# Fitting a helical minibinder to a replication initiation protein

A protein surface that mixes aromatic rings with charged groups poses an awkward chemical problem. A binder has to cover the greasy parts without stripping water from charges that it cannot pair. The site considered here, on a replication initiation protein from the Terrabacteria group, is such a surface.

The target sequence, which may be one domain of the protein: MSGVEVRERKKRKTRSDKKREIKPTVNTELKNCVYRLSFVTDTPVKDVIEILCMKGLNNRIVIEHLSQYFRRDYQFKSTFYIGSLENESLQSKIQPGKSERITTRFSQEDYERIYLLSIALDVTPSKATALLLDASIRNSNLLNSFVKTYLHTQLDKQQMKDLKHVLKYINKNNPYNEEVSWFTLVSMIVDDLKENTSNVKQRISKWIERNK

The starting design was a 94-residue minibinder with two helices joined by a loop: NPELDRLFRKLRRLNRKHRRQMRRSNRRFARIFAKLDEFAAQDDDGDGGAEAQAAQADRINAEFERERRRRQRLMRAYKKKKIPLGEQILAAMD

Predicted structure:
């Protein structure tokens, strides 16, 4: 009795999931790409950053890329990456151009995963978030998975132009030696849209058959 | 079928209004992205120093967020009208 009542009162009286805010510094070009993704997918900027980072943390290819900079050991699922203090520290490395602070939020559990990555990279959690975001957005499979949440807006010319700007950034010095073409990205988006509209098409097909 | 004709005319009017709203929204975002690109290309030897640059970025970024929320409201309003109309069309087909 008291356990159930305490849980209900804690659930009602505790604030909703309080995420921990983090404000990484990134170059302005990366921030602008995130903003264009936010526009294209109708997703708040802070959510775009959070989703990309969490997808990157779960992506072996992204972690493997970052592992070349690990100064301490890091466990990724069943894989153990050995760090080396001989690896250059990325803490003071700054991409050319202007920098801006951006804002995202992580659950406590997700922040702890960022923190473990920051230990392996030997950087602040803020810097680890910046590095993770940049590596994640440049991964074509991860970006396609993110764009998959974009379900129902017909692409117009401006949205296609914005995606072209994102493609340009992705292909600039891509750490995965991938080149994502405009036709490849558009093809992936179109295929995802076809899957998401199947129920509507099924209903229309049934109506046509009924009214032969 | 006059009922289906009426419902499809309503849908066409709704879609035209929505398309106009999205074109206006896209033009506002195009201007915002032009400002973002201009800021990114701006040299640091510009007037006002680091604090002025941060304030400029904050203004553009705030403009982006306001317009994103406005667009979200427009899309929700369209969906709120479209879904019942779609259901009426399907019912009239039965």
């Amino acid at each position: 009795m008291s356990g159930v009542e305490v849980r209900e009162r804690k659930k009602r009286k505790t604030r909703s999931d309080k995420k921990r805010e983090i404000k990484p510094t990134v170059n302005t070009e990366l921030k602008n790409c995130v903003y264009r993704l936010s526009f294209v997918t109708d997703t708040p900027v802070k959510d775009v950053i959070e989703i990309l980072c969490m997808k990157g943390l779960n992506n072996r290819i992204v972690i493997e890329h970052l592992s070349q900079y690990f100064r301490r050991d890091y466990q990724f699922k069943s894989t153990f990456y050995i760090g080396s203090l001989e690896n250059e520290s990325l803490q003071s490395k700054i991409q050319p151009g202007k920098s801006e602070r951006i804002t995202t939020r992580f659950s406590q559990e997700d922040y702890e995963r960022i923190y473990l990555l920051s230990i392996a990279l030997d950087v602040t959690p803020s810097k680890a978030t910046a590095l993770l975001l940049d590596a994640s957005i440049r991964n074509s499979n991860l970006l396609n998975s993110f764009v998959k949440t974009y379900l129902h807006t017909q692409l117009d010319k401006q949205q296609m132009k914005d995606l072209k700007h994102v493609l340009k950034y992705i292909n600039k010095n891509n750490p995965y030696n991938e080149e994502v073409s405009w036709f490849t990205l558009v093809s992936m988006i179109v295929d995802d849209l076809k899957e998401n509209t199947s129920n509507v098409k099924q209903r229309i097909s049934k109506w046509i058959e009924r009214n032969k | 079928n006059p009922e289906l004709d009426r419902l499809f005319r309503k849908l066409r009017r709704l879609n035209r209004k929505h398309r106009r709203q999205m074109r206006r929204s896209n033009r506002r975002f195009a201007r915002i992205f032009a400002k973002l690109d201009e800021f990114a290309a701006q040299d640091d030897d510009g007037d006002g120093g680091a604090e002025a640059q941060a304030a400029q970025a904050d203004r553009i970024n705030a403009e982006f967020e306001r317009e994103r929320r406005r667009r979200q409201r427009l899309m929700r309003a369209y969906k709120k009208k479209k879904i019942p109309l779609g259901e009426q069309i399907l019912a009239a087909m039965d």

No assay lies behind what follows: the structures were computed, and each outcome reflects how a predicted interface was rated. Every candidate carried one substitution and was compared with its parent, the best design up to that point.

## F33Q

Predicted binding was sharply reduced by F33Q, in the binder's first helix. The parent's phenylalanine had rested against target Y35, R36, F39 and D162, whereas the glutamine candidate could not be placed on the target with confidence. A flexible, polar amide was probably a poor replacement for a flat ring among those aromatic neighbours.

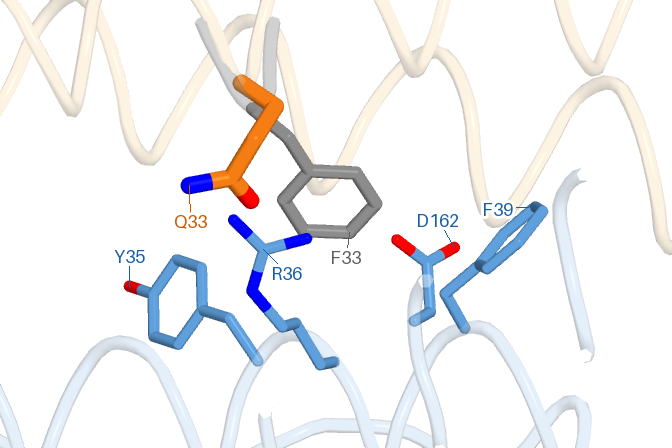
F33Q beside target Y35, R36, F39 and D162, with the old side chain in gray, the new one in orange and target residues in blue. The close-ups each come from a single predicted structure, whose polar contacts are dashed; the description keeps to bonds found in a majority of the models.

## R71L

The R71L candidate, altered in the second helix, underperformed badly in silico. Arginine had lain against target F39 while forming a salt bridge with target D42, and leucine left no reliable binding geometry. Leucine offers hydrocarbon surface but has neither the reach nor the charge of arginine, and either loss may have mattered.

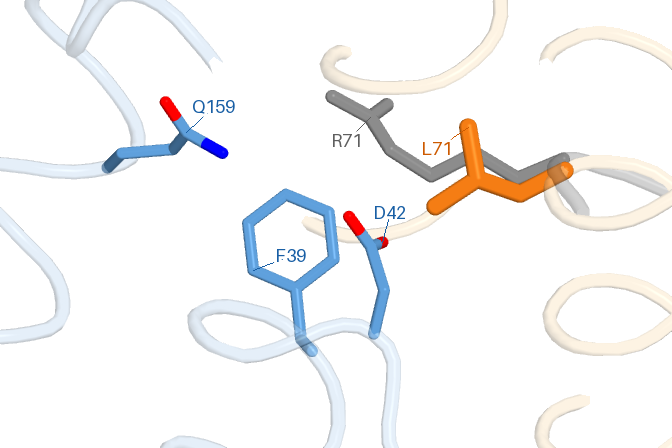
R71L with target F39, D42 and Q159.

## Q42Y

With Q42Y, in the binder's connecting loop, predicted affinity fell. The backbone hydrogen bond from this position to target K98 survived, but tyrosine did not reproduce glutamine's packing against that lysine. Binder D44 also lost its salt bridge to K98. Binder F39 gained a backbone hydrogen bond to the same lysine, apparently too little to compensate.

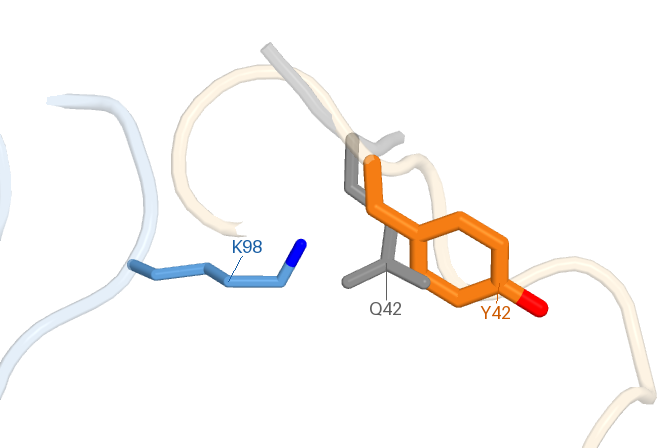
Q42Y next to target K98.

## F39N

Substituting the binder's own F39, late in the first helix, to give F39N greatly reduced predicted binding. The ring had leaned on target K98 and E100, and with asparagine no convincing complex emerged. Charged side chains have hydrocarbon stems, which a phenyl ring probably covered better than a short amide could.

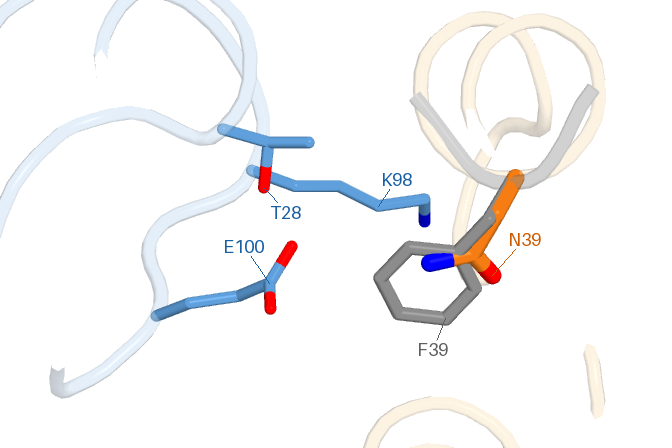
Binder substitution F39N with target T28, K98 and E100.

## R68F

R68F, in the second helix, outperformed the parent in silico. Arginine had touched only target P44, while phenylalanine spread across the target loop at D42, T43 and P44. Elsewhere, binder F39 gained a backbone hydrogen bond to target K98.

A nearby aspartate might seem to call for arginine, but R68 had formed no salt bridge with it. A broad, rigid face seems to have suited this loop better. The F68 candidate became the parent.

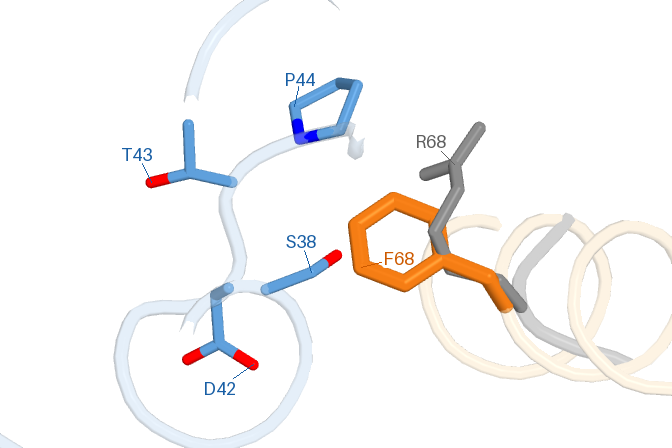
R68F alongside target S38, D42, T43 and P44.

## F64D

Predicted affinity fell steeply with F64D, one turn earlier on the same helix. The parent's ring had nestled against target Y35, S38 and V45, and the aspartate candidate had no dependable placement. The likely cost was twofold: nonpolar surface was removed, and a carboxylate that prefers water was offered to a largely hydrophobic patch.

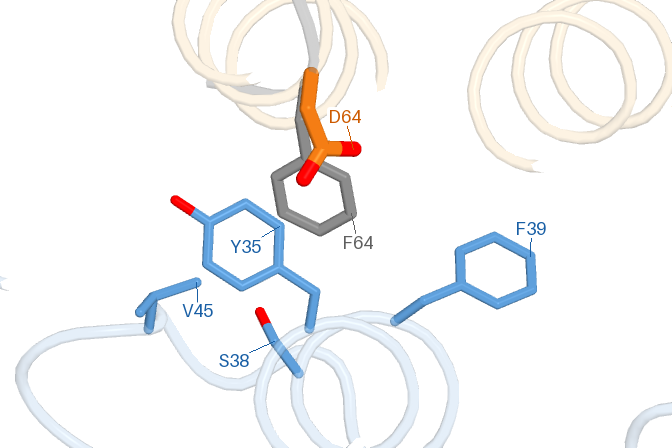
F64D among target Y35, S38, F39 and V45.

## F68L

The F68L candidate fell far short of its parent in predicted binding. Where phenylalanine had covered target D42, T43 and P44, leucine only grazed target S38, F39, T43 and P44. The binder also shifted, bringing its F33 against target D162 and taking its F39 off target T28. Hydrophobicity alone was apparently insufficient at position 68.

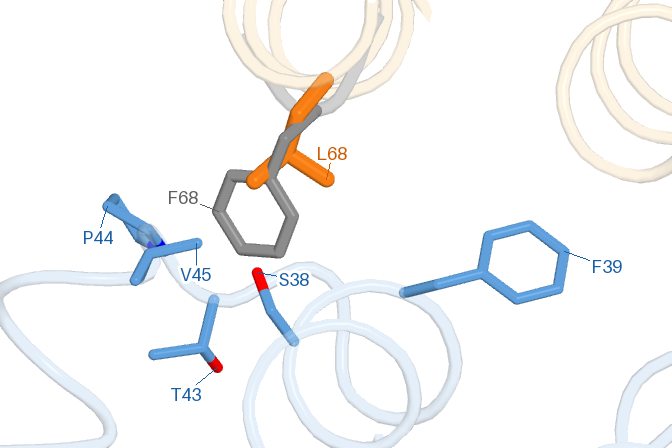
F68L with target S38, F39, T43, P44 and V45.

## A57H

A57H, in the second helix, caused a large drop in predicted affinity. Alanine's methyl group had sat against E100 on a target strand, and with histidine the binder's position became uncertain. Although histidine can hydrogen bond to glutamate, there may simply have been too little room for its ring.

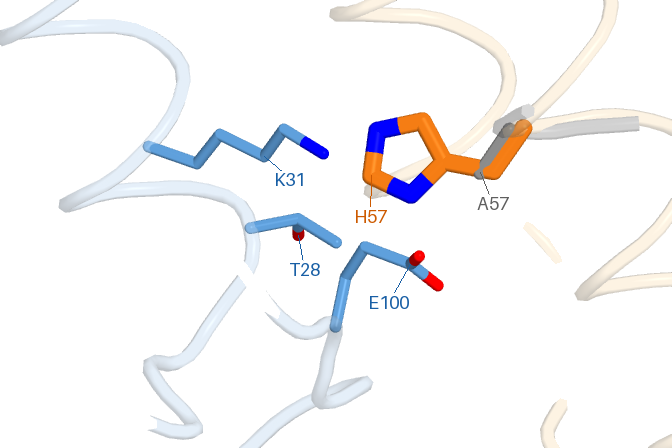
A57H near target T28, K31 and E100.

## N61L

One turn further along, N61L heavily reduced predicted binding. Asparagine had hydrogen bonded to target K31 and E100 while resting on target Y35. The leucine candidate yielded no trustworthy complex. The two side chains are broadly similar in shape, but only the amide can both accept and donate hydrogen bonds, which plausibly suited it to a site between a lysine and a glutamate.

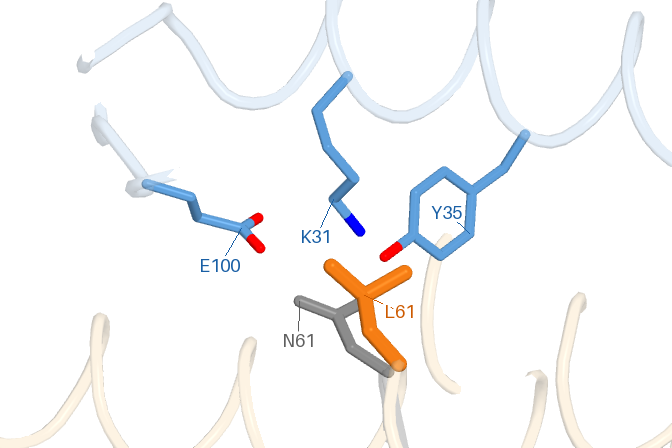
N61L with target K31, Y35 and E100.

## F39Q

Back in the first helix, F39Q underperformed by a wide margin in silico. In this parent, binder F39 had contacted target T28 and K98 and made a backbone hydrogen bond to the latter. Glutamine kept that bond and lost the packing. Taken with F39N, this suggested that the ring's nonpolar surface was what counted, since neither length of amide could replace it.

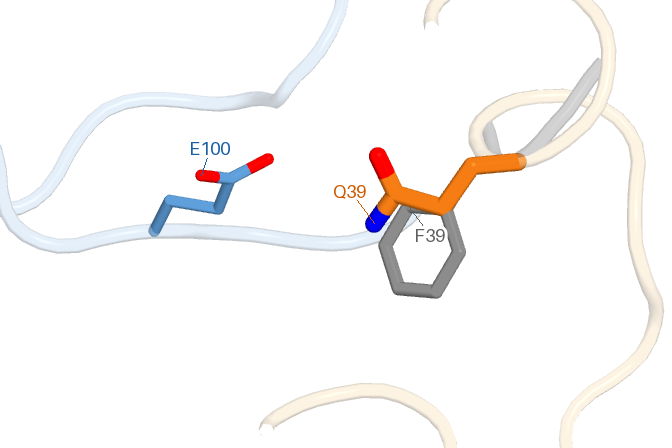
Binder substitution F39Q near target E100.

## F33R

Predicted binding was much reduced by F33R. The first-helix phenylalanine had been seated against target Y35, R36 and F39, and arginine gave no well-defined arrangement. Arginine can stack on aromatic rings, but here it would also bring positive charge close to target R36. Because neutral glutamine had fared badly too, loss of the hydrophobic ring was the simpler shared explanation.

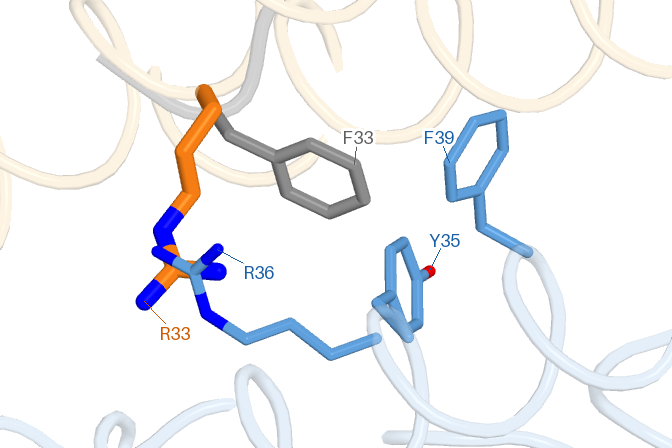
F33R beside target Y35, R36 and F39.

## M75K

Predicted affinity rose with M75K, in the second helix. Methionine had scarcely reached target D42, whereas lysine lay against it and formed a salt bridge. Lysine keeps a long hydrocarbon stem and adds a positive tip, a sensible match for an aspartate.

The binder moved as well: its F8 met target V200, and its N26 gained a hydrogen bond to target D156 and contact with target Q158. The benefit may therefore have extended beyond the new charge pair. K75 was carried forward with F68.

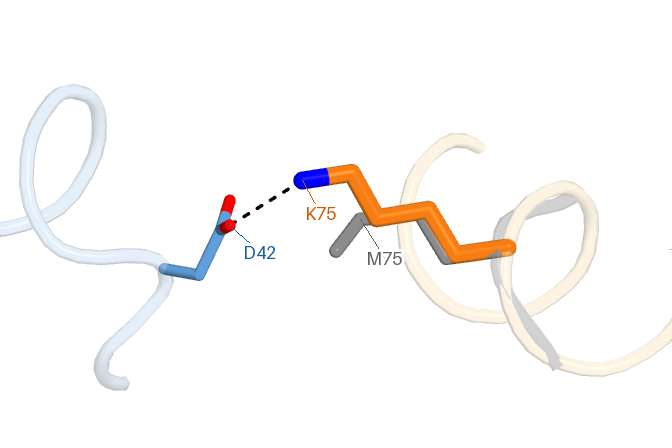
M75K next to target D42.

## F68V

Against the new parent, F68V severely reduced predicted binding. Phenylalanine had still spanned target D42, T43 and P44, and the valine candidate could not be positioned reliably. Valine is short and branches close to the backbone, so it probably could not reach a loop that the longer arginine and phenylalanine had both contacted. It is also less favorable in a helix.

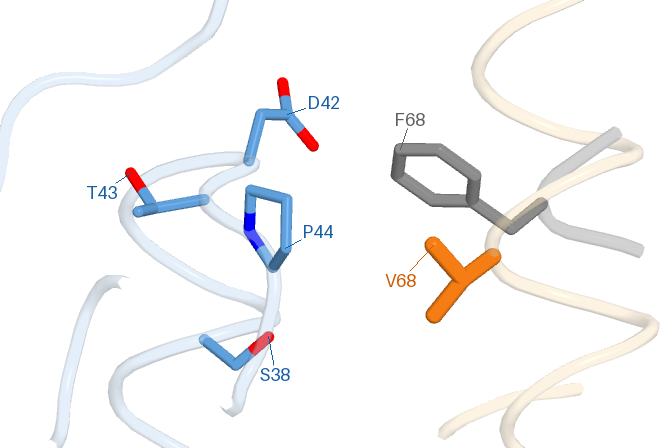
F68V with target S38, D42, T43 and P44.

## N61Q

N61Q added a single methylene group, and predicted affinity fell sharply. Glutamine stayed against target Y35 and hydrogen bonded to it, but gave up asparagine's bonds to target K31 and E100. Binder A57 lost touch with target E100, as did binder N26 with target Q158. New contacts from binder Y78 to target W207 and binder I83 to target K212 did not make up the difference.

Together with N61L, this implied that position 61 needed both a polar group and the right length to place it.

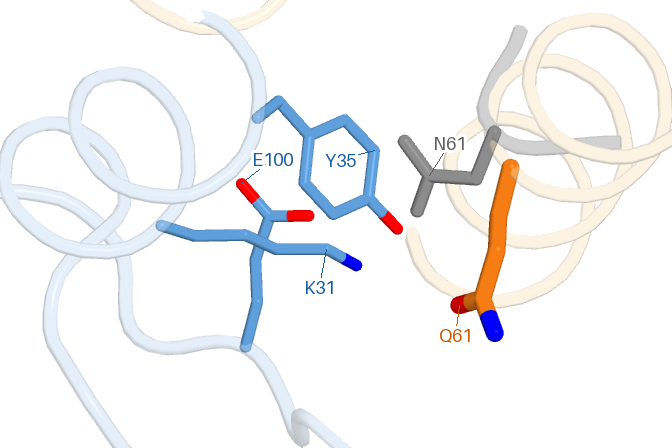
N61Q among target K31, Y35 and E100.

## D44P

The loop substitution D44P improved predicted binding. Aspartate had formed a salt bridge with target K98 in the starting design, but in this parent it only brushed the lysine. Proline settled against target G97 and K98, and its constrained ring may also have steadied the binder's loop.

Other contacts rearranged. Binder Q42 exchanged its backbone hydrogen bond to target K98 for a side-chain one, binder Q53 also bonded to K98, and binder A30 met target Q158. Packing was lost between binder L36 and target N32, and between binder A57 and target E100. P44 joined F68 and K75 in the parent.

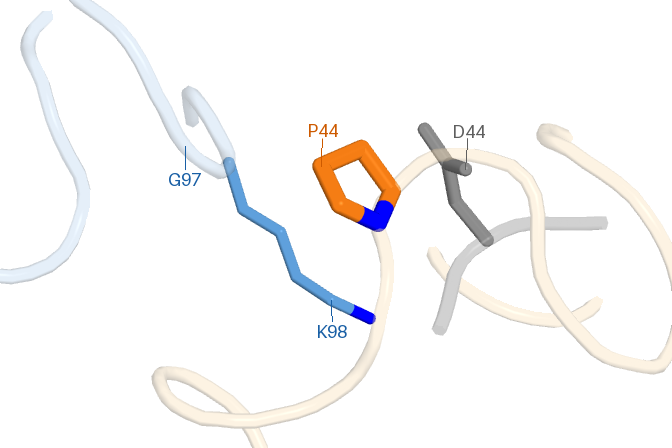
D44P beside target G97 and K98.

## G86V

G86V, toward the end of the second helix, underperformed in silico. Glycine had made glancing contact with target I204 and I208. Valine might seem a natural partner for those isoleucines, yet it found no consistent contact with the target.

Binder L36 gained contact with target Y35, but binder F8, A30 and K79 parted from target V200, Q158 and W207, respectively. The added bulk may have disturbed the wider fit, although the local contacts did not show how.

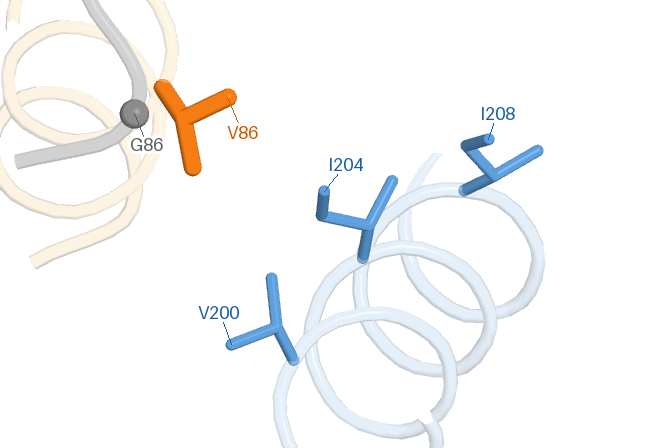
G86V with target V200, I204 and I208.

## F68L alongside K75 and P44

Made in the parent carrying K75 and P44, F68L again greatly reduced predicted binding. The ring's packing on target D42, T43 and P44 gave way to faint contact with those residues and with target S38 and F39.

Binder L36 and F64 gained contact with target Y35 and F39, respectively, and binder Q72 hydrogen bonded to the backbone of target D42. Meanwhile, binder F8, A30 and K79 lost their packing on target V200, Q158 and W207. A large penalty in two different parents strengthened the inference that leucine was too small or the wrong shape here.

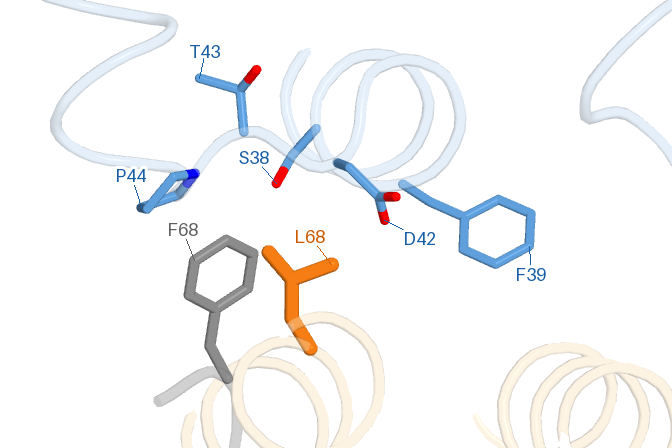
F68L beside target S38, F39, D42, T43 and P44.

## R68F, M75K and D44P together

The best design of the series combined R68F, M75K and D44P. It far outperformed the start in silico, and its interface was predicted with confidence.

Its sequence: NPELDRLFRKLRRLNRKHRRQMRRSNRRFARIFAKLDEFAAQDPDGDGGAEAQAAQADRINAEFEREFRRRQRLKRAYKKKKIPLGEQILAAMD

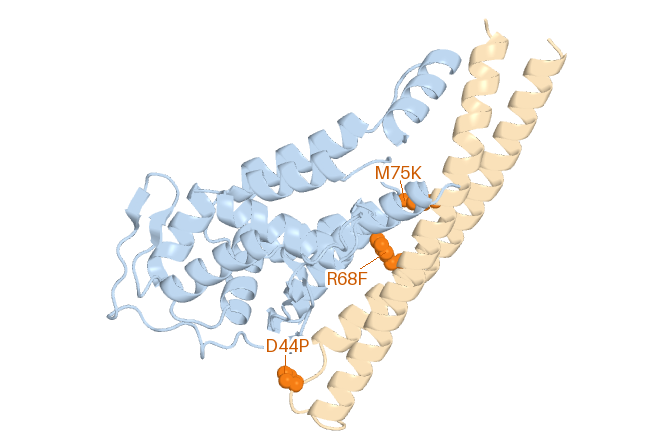
The whole final complex, with the target in pale blue, the binder in pale orange and the side chains introduced by D44P, R68F and M75K as orange spheres.

## What this target wants from a binder

The predictions favored an interface built on aromatic rings. Binder F33 and F64 covered the target helix around Y35, binder F68 lay across the target loop from D42 to P44, and binder F39 rested on target K98. Polar or charged replacements at binder positions 33, 39 and 64 were very costly, as were smaller aliphatic side chains at 68.

Around those rings, the predictions favored closely matched polar groups: asparagine at binder position 61 to link target K31 and E100, and long, positive side chains at 71 and 75 to pair with target D42. In the binder's loop, they preferred proline to aspartate at 44 and glutamine to tyrosine at 42, both facing target K98.

They also argued against adding bulk merely because a possible partner was nearby. Alanine was preferred to histidine at binder position 57, glycine to valine at 86, and at 61 even one extra methylene was too much.